# Fitting a Helical Minibinder to a Burkholderia F5/8 Type C Domain

The target is an F5/8 type C domain-containing protein from Burkholderia, and the binder is a 72-residue minibinder that meets it mainly through two helices. The site poses a mixed chemical problem. Aromatic rings, prolines and valines ask for greasy, well-fitted side chains, while polar groups among them ask for hydrogen bonds. A good binder must satisfy both at once.

Every structure and every ranking here comes from computed interface quality; nothing has been tested at the bench. Each variant is built on the incumbent, the best design so far, and replaces it only if it is predicted to do better.

Target sequence: MIGVNVMLVEQTIAGRVVEQPPDRFCTARYWRIYMPVPNPVTPQEYLSIGRVWMYRQGRRLSYDEARTSESSAYNGRTAALTFRNTPMSEWLGVADAWTSSIANPVNQWIEVDFGTPRDVDEVALVPLTFRKGSRNPQTYAIQCSSDGQAWTNVYFASSLDWTDGQPKRVRIPASSRRWPTH

Starting binder sequence: DEDDDDDDSPETKRKKKKIKEDYNTQLQALIQQFQKDSAAASSKEDIDRHFEKFAQDAIALHKKSRKALAAL

Co-folded model of the target and the binder:
Amino acid sequence: MIGVNVMLVEQTIAGRVVEQPPDRFCTARYWRIYMPVPNPVTPQEYLSIGRVWMYRQGRRLSYDEARTSESSAYNGRTAALTFRNTPMSEWLGVADAWTSSIANPVNQWIEVDFGTPRDVDEVALVPLTFRKGSRNPQTYAIQCSSDGQAWTNVYFASSLDWTDGQPKRVRIPASSRRWPTH
Amino acid sequence: DEDDDDDDSPETKRKKKKIKEDYNTQLQALIQQFQKDSAAASSKEDIDRHFEKFAQDAIALHKKSRKALAAL
Repeated sequence: MIGVNVMLVEQTIAGRVVEQPPDRFCTARYWRIYMPVPNPVTPQEYLSIGRVWMYRQGRRLSYDEARTSESSAYNGRTAALTFRNTPMSEWLGVADAWTSSIANPVNQWIEVDFGTPRDVDEVALVPLTFRKGSRNPQTYAIQCSSDGQAWTNVYFASSLDWTDGQPKRVRIPASSRRWPTH
Repeated sequence: DEDDDDDDSPETKRKKKKIKEDYNTQLQALIQQFQKDSAAASSKEDIDRHFEKFAQDAIALHKKSRKALAAL
């Protein structure tokens, strides 16, 4: 032995410091849609989204224990209407979805707090179809957070066309380093 | 465009359309710049910083467009 009496302790896979594989998707308690600008410039365009549904491996996540918040809300049309398990009611129309407090708003968001972390790998935005979808955002980011304060961007959408009234589904990429590839 | 005032003159309608078209063109340019910056970014923090700049620039552009429309 060459004069060094140091026991090198190497943990096995079971007891070793194993680098965790990077999360392939954001795992977070808080999720939100951030909308810096509204969908088309008109004096009458509120910002709204019919529903936001979030998935893990094909299963839709439940909002039963979730709490919601929003940057603003018109006449009680809070984010709780949009983060909801049930489909939109055609009978209630524009009143069945989160709606910004003013027309042509900037810097808007809707947020869901699942209470515990969720892995989300797919998000569907279901449009409010009123006026050919003019209230739905054409530009938005999907964001996640562990504390509800510091937000990580996991997806960016732009130039969306809502006139077909169809939900738009997006896959959350495995790494938020890359701006969205689809 | 869908929300012209019924009382707008043809000239006012043309000016409103031009303002909206210019906004859309400039917003597309901001989007393309963000996509380019994000593709070149080496970290998540850089992407988040580029997004913050995009958001601020888009908001300022929107406010400018709304002000121009209101002046008509």

## 1. Positions 34, 42, 44 and 51

This variant has threonine in place of Phe34, threonine in place of Ser42, arginine in place of Lys44 and methionine in place of Phe51. On helix 1, binder Phe34 packs against target Phe156. On helix 2, Phe51 sits among target Tyr34, Ala141, Asn153 and Phe156, and Lys44 packs against and hydrogen-bonds to target Thr152. Ser42, in a loop, has no lasting contact.

The variant is predicted to show much weaker binding than the incumbent. Thr34 loses Phe156 and only grazes target Met7. Met51 keeps Asn153 and Phe156 but leaves Tyr34 and Ala141, while Arg44 still reaches Thr152. Lost aromatic surface is a likely reason, though the four replacements cannot be separated.

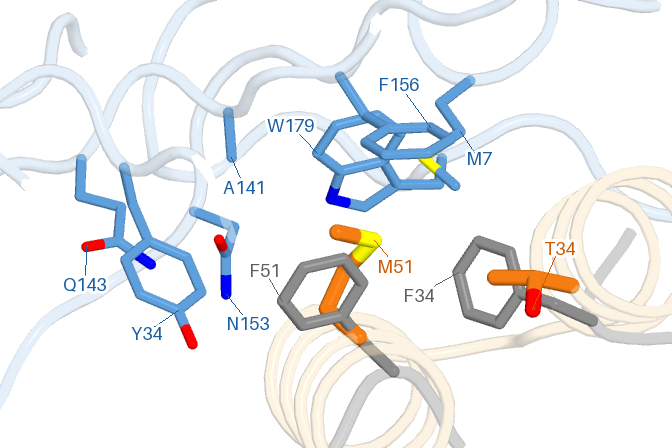
Threonine in place of Phe34 and methionine in place of Phe51 (old side chains gray, new ones orange), near target residues Tyr34, Asn153 and Phe156 (blue). Dashes in these pictures mark polar contacts in a single prediction; the text counts only contacts that most of the models share.

## 2. Positions 3, 43, 44 and 66

Here asparagine stands in place of Asp3, aspartate in place of Ser43, leucine in place of Lys44 and methionine in place of Arg66. In the incumbent, loop residue Asp3 grazes target Gln44, Ser43 touches nothing steadily, Lys44 holds target Thr152, and Arg66, late in helix 2, packs against target Asn104.

Under these replacements, predicted affinity for the target goes down. The binder shifts, and Leu44 leaves Thr152 for target Arg24. Met66 stays on Asn104. Leucine's side chain cannot hydrogen-bond, which may be part of the cost.

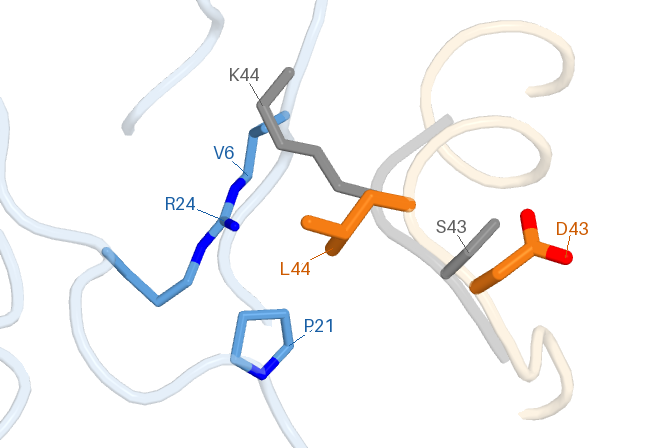
Leucine in place of Lys44 and aspartate in place of Ser43, with the old binder laid onto the new pose, near target residues Val6, Pro21 and Arg24.

## 3. Positions 34, 59 and 66

Valine comes in place of Phe34, tyrosine in place of Ile59 and asparagine in place of Arg66. Phe34 rests on target Phe156 and Arg66 on target Asn104. Ile59, on helix 2, packs against target Pro36, Val106 and Asn107.

In simulations of the complex, this variant is predicted to bind far less favorably than the incumbent. The model finds no placement it can trust, so there are no new contacts to read. One possible reason is that valine is too small to replace the ring at 34.

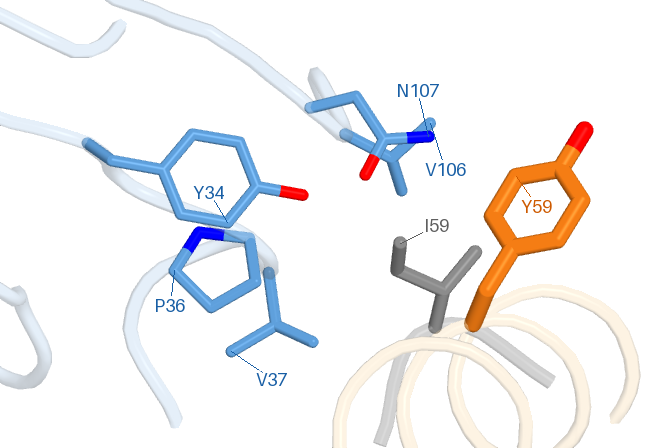
Tyrosine in place of Ile59, near target residues Pro36, Val106 and Asn107.

## 4. Positions 27, 43, 47 and 66

The replacements are proline for Leu27, valine for Ser43, valine for Ile47 and histidine for Arg66. Leu27 on helix 1 packs against target Val37, Ile47 on helix 2 against target Trp179, and Arg66 against target Asn104. Ser43 has no steady partner.

The variant is expected to show much weaker binding than the incumbent. The pose moves, Pro27 touches nothing steadily, and His66 only grazes Asn104. Val47 keeps Trp179 and adds target Phe156, while Val43 brushes target Arg177. Proline disfavors the middle of a helix, a plausible cause of trouble, but the other replacements may contribute.

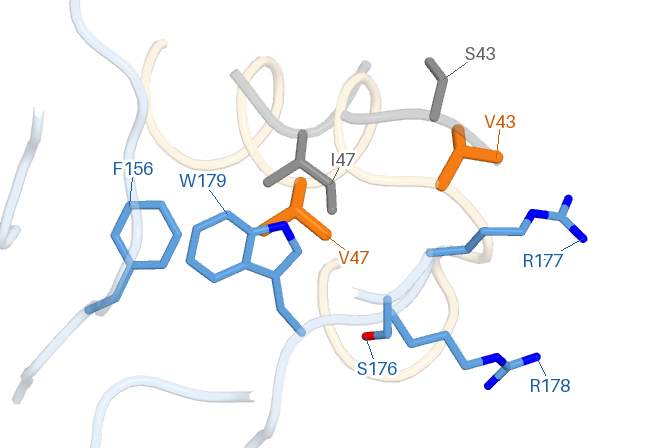
Valine in place of Ile47 and valine in place of Ser43, near target residues Phe156, Arg177 and Trp179.

## 5. Positions 23, 28, 34 and 55

Glutamate replaces Tyr23, methionine Gln28, glutamine Phe34 and isoleucine Ala55. Three of these sit on helix 1: Tyr23 lightly touches target Val37, Gln28 hydrogen-bonds to target Ser159, and Phe34 covers target Phe156. Ala55, on helix 2, packs against target Pro36.

With this set, predicted affinity for the target drops sharply. No reliable pose emerges, so the contacts cannot explain the result. Polar or charged groups replacing two aromatic rings are a reasonable suspicion.

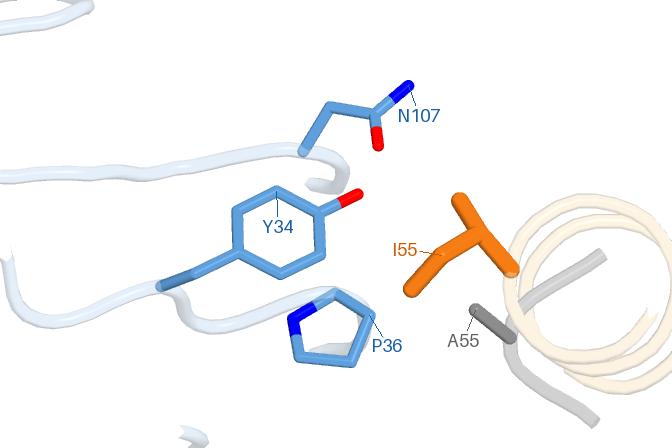
Isoleucine in place of Ala55, near target residues Tyr34, Pro36 and Asn107.

## 6. Positions 27, 34 and 43

This variant carries valine in place of Leu27, lysine in place of Phe34 and glycine in place of Ser43. Leu27 meets target Val37, Phe34 meets target Phe156, and Ser43 meets nothing lasting.

In simulations of the complex, it is predicted to bind far less favorably than the incumbent. The binder shifts; Val27 now packs against target Pro40, and Lys34 still lies against Phe156. The contact list alone does not account for so large a drop, though a charged lysine probably suits this greasy spot less well than a ring.

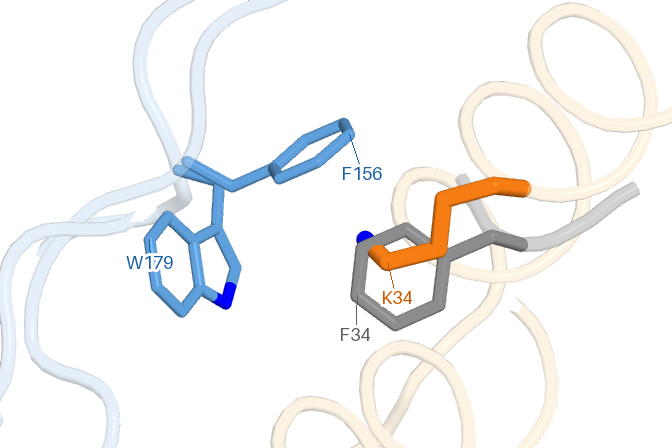
Lysine in place of Phe34, near target residues Phe156 and Trp179.

## 7. Positions 28, 34, 55 and 69

Methionine comes in place of Gln28, glutamate in place of Phe34, valine in place of Ala55 and alanine in place of Leu69. The first three old residues touch target Ser159, Phe156 and Pro36 respectively; Leu69, near the end of helix 2, has no steady contact.

This variant is predicted to show much weaker binding than the incumbent. Again the model settles on no dependable pose. Placing a negative charge where Phe34 met an aromatic ring may hurt, but the replacements are not separated.

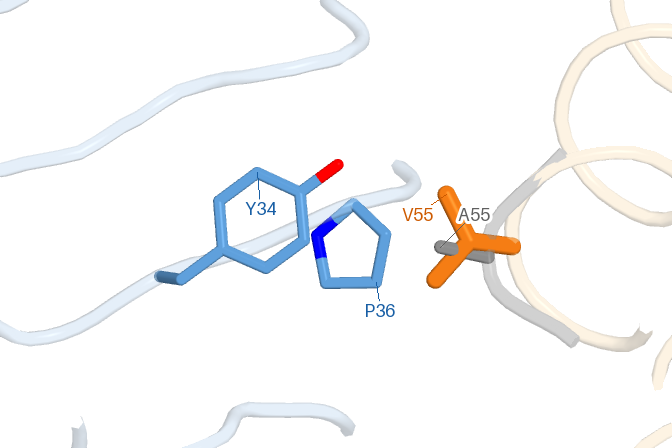
Valine in place of Ala55, near target residues Tyr34 and Pro36.

## 8. Positions 3, 27, 51 and 66

Serine replaces Asp3, methionine Leu27, leucine Phe51 and lysine Arg66. Asp3 grazes target Gln44, Leu27 packs against target Val37, Phe51 fills the space among target Tyr34, Ala141, Asn153 and Phe156, and Arg66 lies on target Asn104.

Under this combination, predicted affinity for the target falls steeply. In a shifted pose, Met27 keeps Val37, but Leu51 trades Tyr34 and Ala141 for target Trp179. Lys66 and Ser3 make only light contacts, with target Ala103 and Asn104 and with target Arg131. Losing the ring at 51 is one likely contributor.

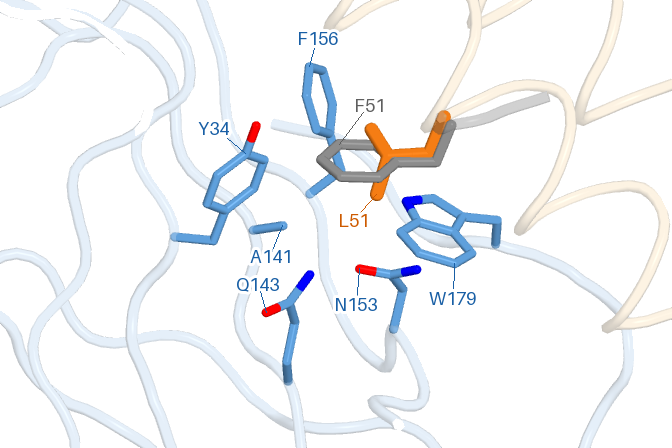
Leucine in place of Phe51, near target residues Tyr34, Ala141, Phe156 and Trp179.

## 9. Positions 2, 31, 35 and 44

Proline stands in place of Glu2, valine in place of Ile31, leucine in place of Gln35 and glutamine in place of Lys44. Glu2 has no steady contact, Ile31 packs against target Ser158, Gln35 grazes the same residue, and Lys44 packs against and hydrogen-bonds to target Thr152.

In simulations of the complex, this variant is predicted to bind more favorably than the incumbent, so all four replacements carry forward. Gln44 stays on Thr152 and hydrogen-bonds to the backbone of target Asn153. Val31 reaches target Phe156 as well as Ser158, Pro2 packs against target Gln44, and Leu35 brushes Phe156. Glutamine's uncharged, hydrogen-bonding side chain plausibly suits this polar patch, but the gain belongs to the set.

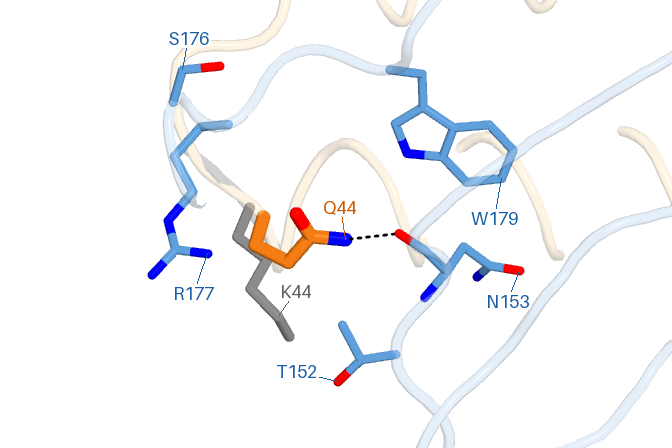
Glutamine in place of Lys44, near target residues Thr152, Asn153 and Trp179.

## 10. Positions 3, 20, 24 and 38

On the new incumbent, serine replaces Asp3, arginine Lys20, lysine Asn24 and alanine Ser38. Asp3 now grazes target Pro43 and Asn24 grazes target Pro40; Lys20 and Ser38 have no lasting contact.

The variant is expected to show binding on par with the incumbent, which stays. The pose shifts, Lys24 packs against Pro40, Ala38 finds target Trp179, and Arg20 lightly touches target Thr42, while Ser3 touches nothing steadily. Why these extra contacts bring no predicted gain is not clear from the contacts themselves.

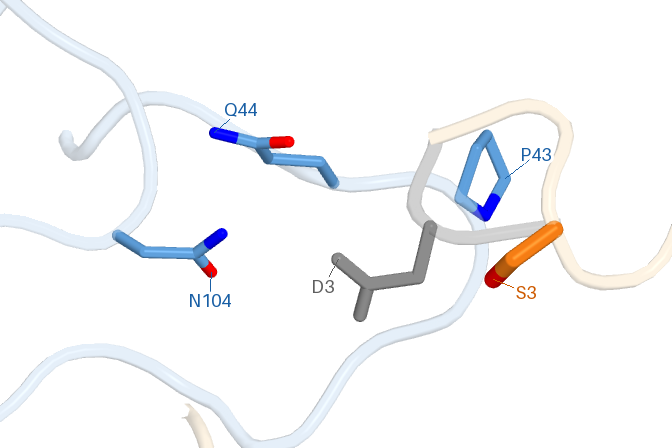
Serine in place of Asp3, near target residues Pro43, Gln44 and Asn104.

## 11. Positions 31, 55 and 62

Arginine comes in place of Val31, leucine in place of Ala55 and serine in place of His62. Val31 packs against target Phe156 and Ser158, Ala55 grazes target Tyr34 and Pro36, and His62, on helix 2, lies against target Val37, Pro38 and Val106.

With these three replacements, predicted affinity for the target drops sharply. Arg31 keeps only Ser158 and Ser62 only Val37, although Leu55 packs more firmly on its two partners. The shifted pose also costs Gln44 its contacts with target Thr152 and Asn153. A charge at 31, beside an aromatic ring, is a likely problem.

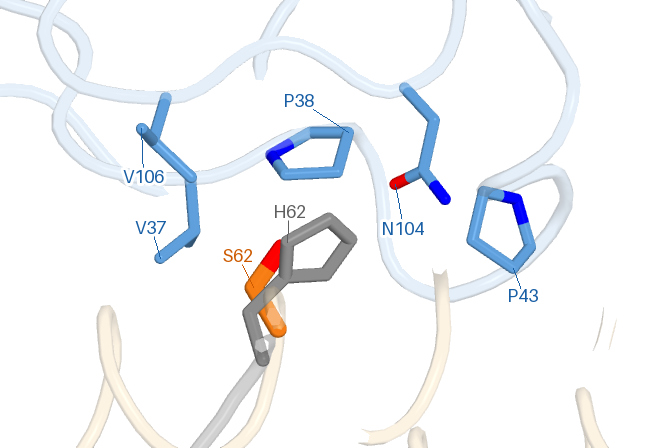
Serine in place of His62, near target residues Val37, Pro38 and Val106.

## 12. Positions 1, 23 and 32

Lysine replaces Asp1, phenylalanine Tyr23 and aspartate Gln32. Only Tyr23 has a steady partner, target Pro40.

In simulations of the complex, this variant is predicted to bind as favorably as the incumbent, which stays. Phe23 packs against Pro40 and target Val37, while Lys1 and Asp32 remain without lasting contacts. Phenylalanine keeps the ring and drops only the hydroxyl, which fits the small effect.

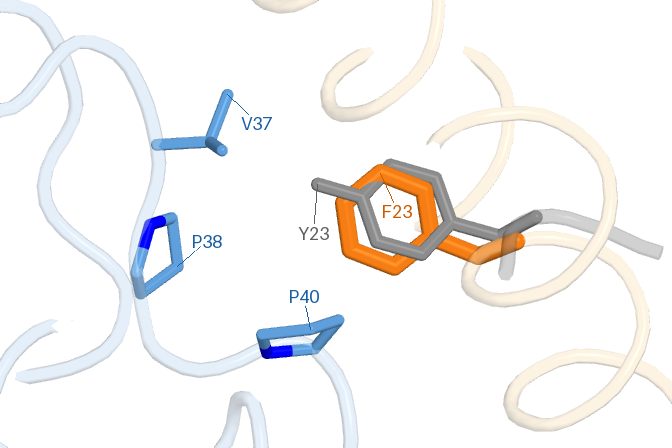
Phenylalanine in place of Tyr23, near target residues Val37, Pro38 and Pro40.

## 13. Positions 34, 44, 55 and 58

Leucine comes in place of Phe34, asparagine in place of Gln44, leucine in place of Ala55 and glutamate in place of Ala58. Phe34 now packs against target Met7, Phe156 and Trp179. Gln44 holds target Thr152 and the backbone of target Asn153. Ala55 grazes target Tyr34 and Pro36, and Ala58 grazes target Val37.

The variant is predicted to show much weaker binding than the incumbent. No trustworthy pose is found, so the cause stays open. Asparagine has glutamine's amide on a shorter side chain, and may simply fall short.

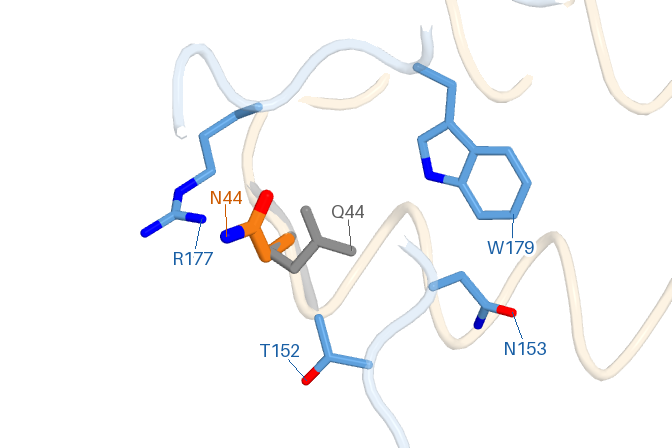
Asparagine in place of Gln44, laid onto the earlier design's pose, near target residues Thr152, Asn153 and Trp179.

## 14. Positions 23, 38 and 62

Phenylalanine replaces Tyr23, alanine Ser38 and alanine His62. Tyr23 packs against target Pro40, Ser38 has no steady contact, and His62 covers target Val37, Pro38 and Val106.

Under these replacements, predicted affinity for the target goes up, and all three carry forward. Phe23 packs against Pro40 and target Pro43. Ala62 keeps only Val37, yet in the shifted pose neighboring Lys63 takes up Val106 and Arg66 hydrogen-bonds to the backbone of target Asn104. Nonpolar alanine may suit the greasy surroundings of position 62 better than a polar side chain, though no single replacement can claim the gain.

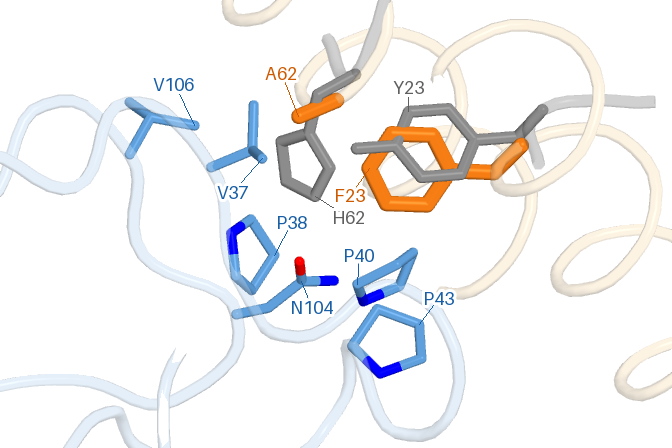
Alanine in place of His62 and phenylalanine in place of Tyr23, near target residues Val37, Pro40, Pro43 and Val106.

## 15. Positions 5, 44 and 59

Glutamate stands in place of Asp5, glutamate in place of Gln44 and phenylalanine in place of Ile59. Asp5 grazes target Arg131. Gln44 packs against target Thr152 and hydrogen-bonds to target Arg178 and the backbone of target Asn153. Ile59 packs against target Pro36, Val106 and Asn107.

In simulations of the complex, this variant is predicted to bind less favorably than the incumbent. Glu44 keeps only Arg178, and Phe59 exchanges Val106 for target Tyr34. Glu5 still just grazes Arg131. Losing the neutral amide at 44 is a plausible cost, even with an arginine nearby.

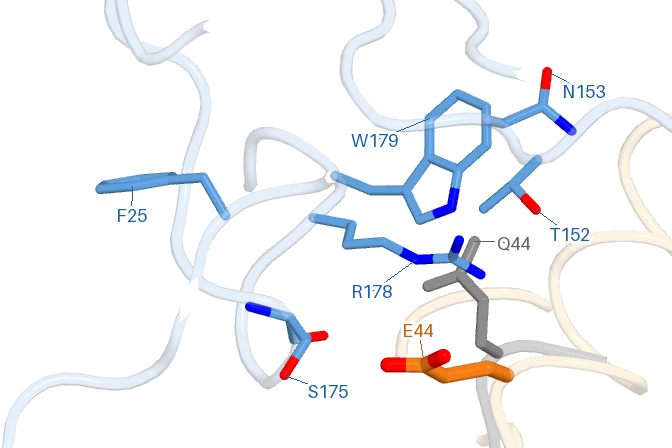
Glutamate in place of Gln44, near target residues Thr152, Asn153 and Arg178.

## The design that remains

The best design overall is the one with Phe23, Ala38 and Ala62 added to Pro2, Val31, Leu35 and Gln44. It is predicted to bind better than the starting design.

Final binder sequence: DPDDDDDDSPETKRKKKKIKEDFNTQLQALVQQFLKDAAAASSQEDIDRHFEKFAQDAIALAKKSRKALAAL

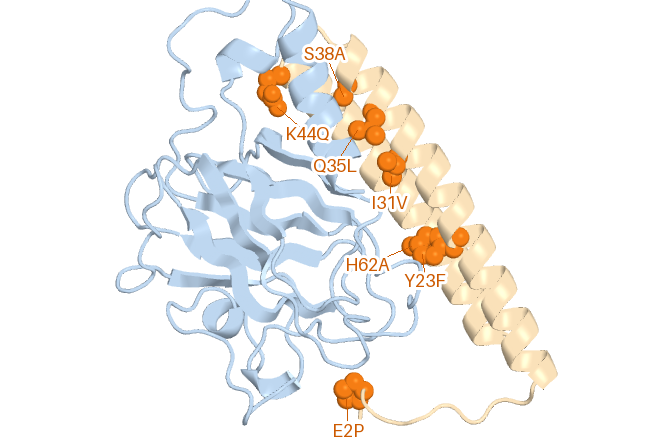
The whole final complex, with the target pale blue, the binder pale orange and the side chains that differ from the start shown as orange spheres.

## What this target wants from a binder

The predictions favor an aromatic and aliphatic core. Binder Phe34 and Phe51 lie against target Phe156, and every variant that replaces either ranks far lower, always in company with other replacements. Leu27 and Ile47 serve target Val37 and Trp179; their substitutes also appear only in sets ranked far lower. At 31, valine suits target Phe156 and Ser158, whereas arginine appears in a set ranked far lower.

Polar positions need matching too. Position 44 favors glutamine: lysine is in the lower-ranked start, and arginine, leucine, asparagine and glutamate all sit in lower-ranked variants. Gln28, facing target Ser159, and Arg66, facing target Asn104, also look worth keeping. Asp48, which hydrogen-bonds to target Asn153, is never varied, so its importance is only inferred.

Small side chains seem best at 55, where larger residues occur only in variants ranked far lower. At 62, alanine is part of a predicted gain, though serine there is part of a predicted loss. Ile59 outlasts both tyrosine and phenylalanine. At 23, phenylalanine is acceptable or better. Above all, the predictions favor keeping charge out of the greasy core, and each lesson stays provisional wherever replacements arrived together.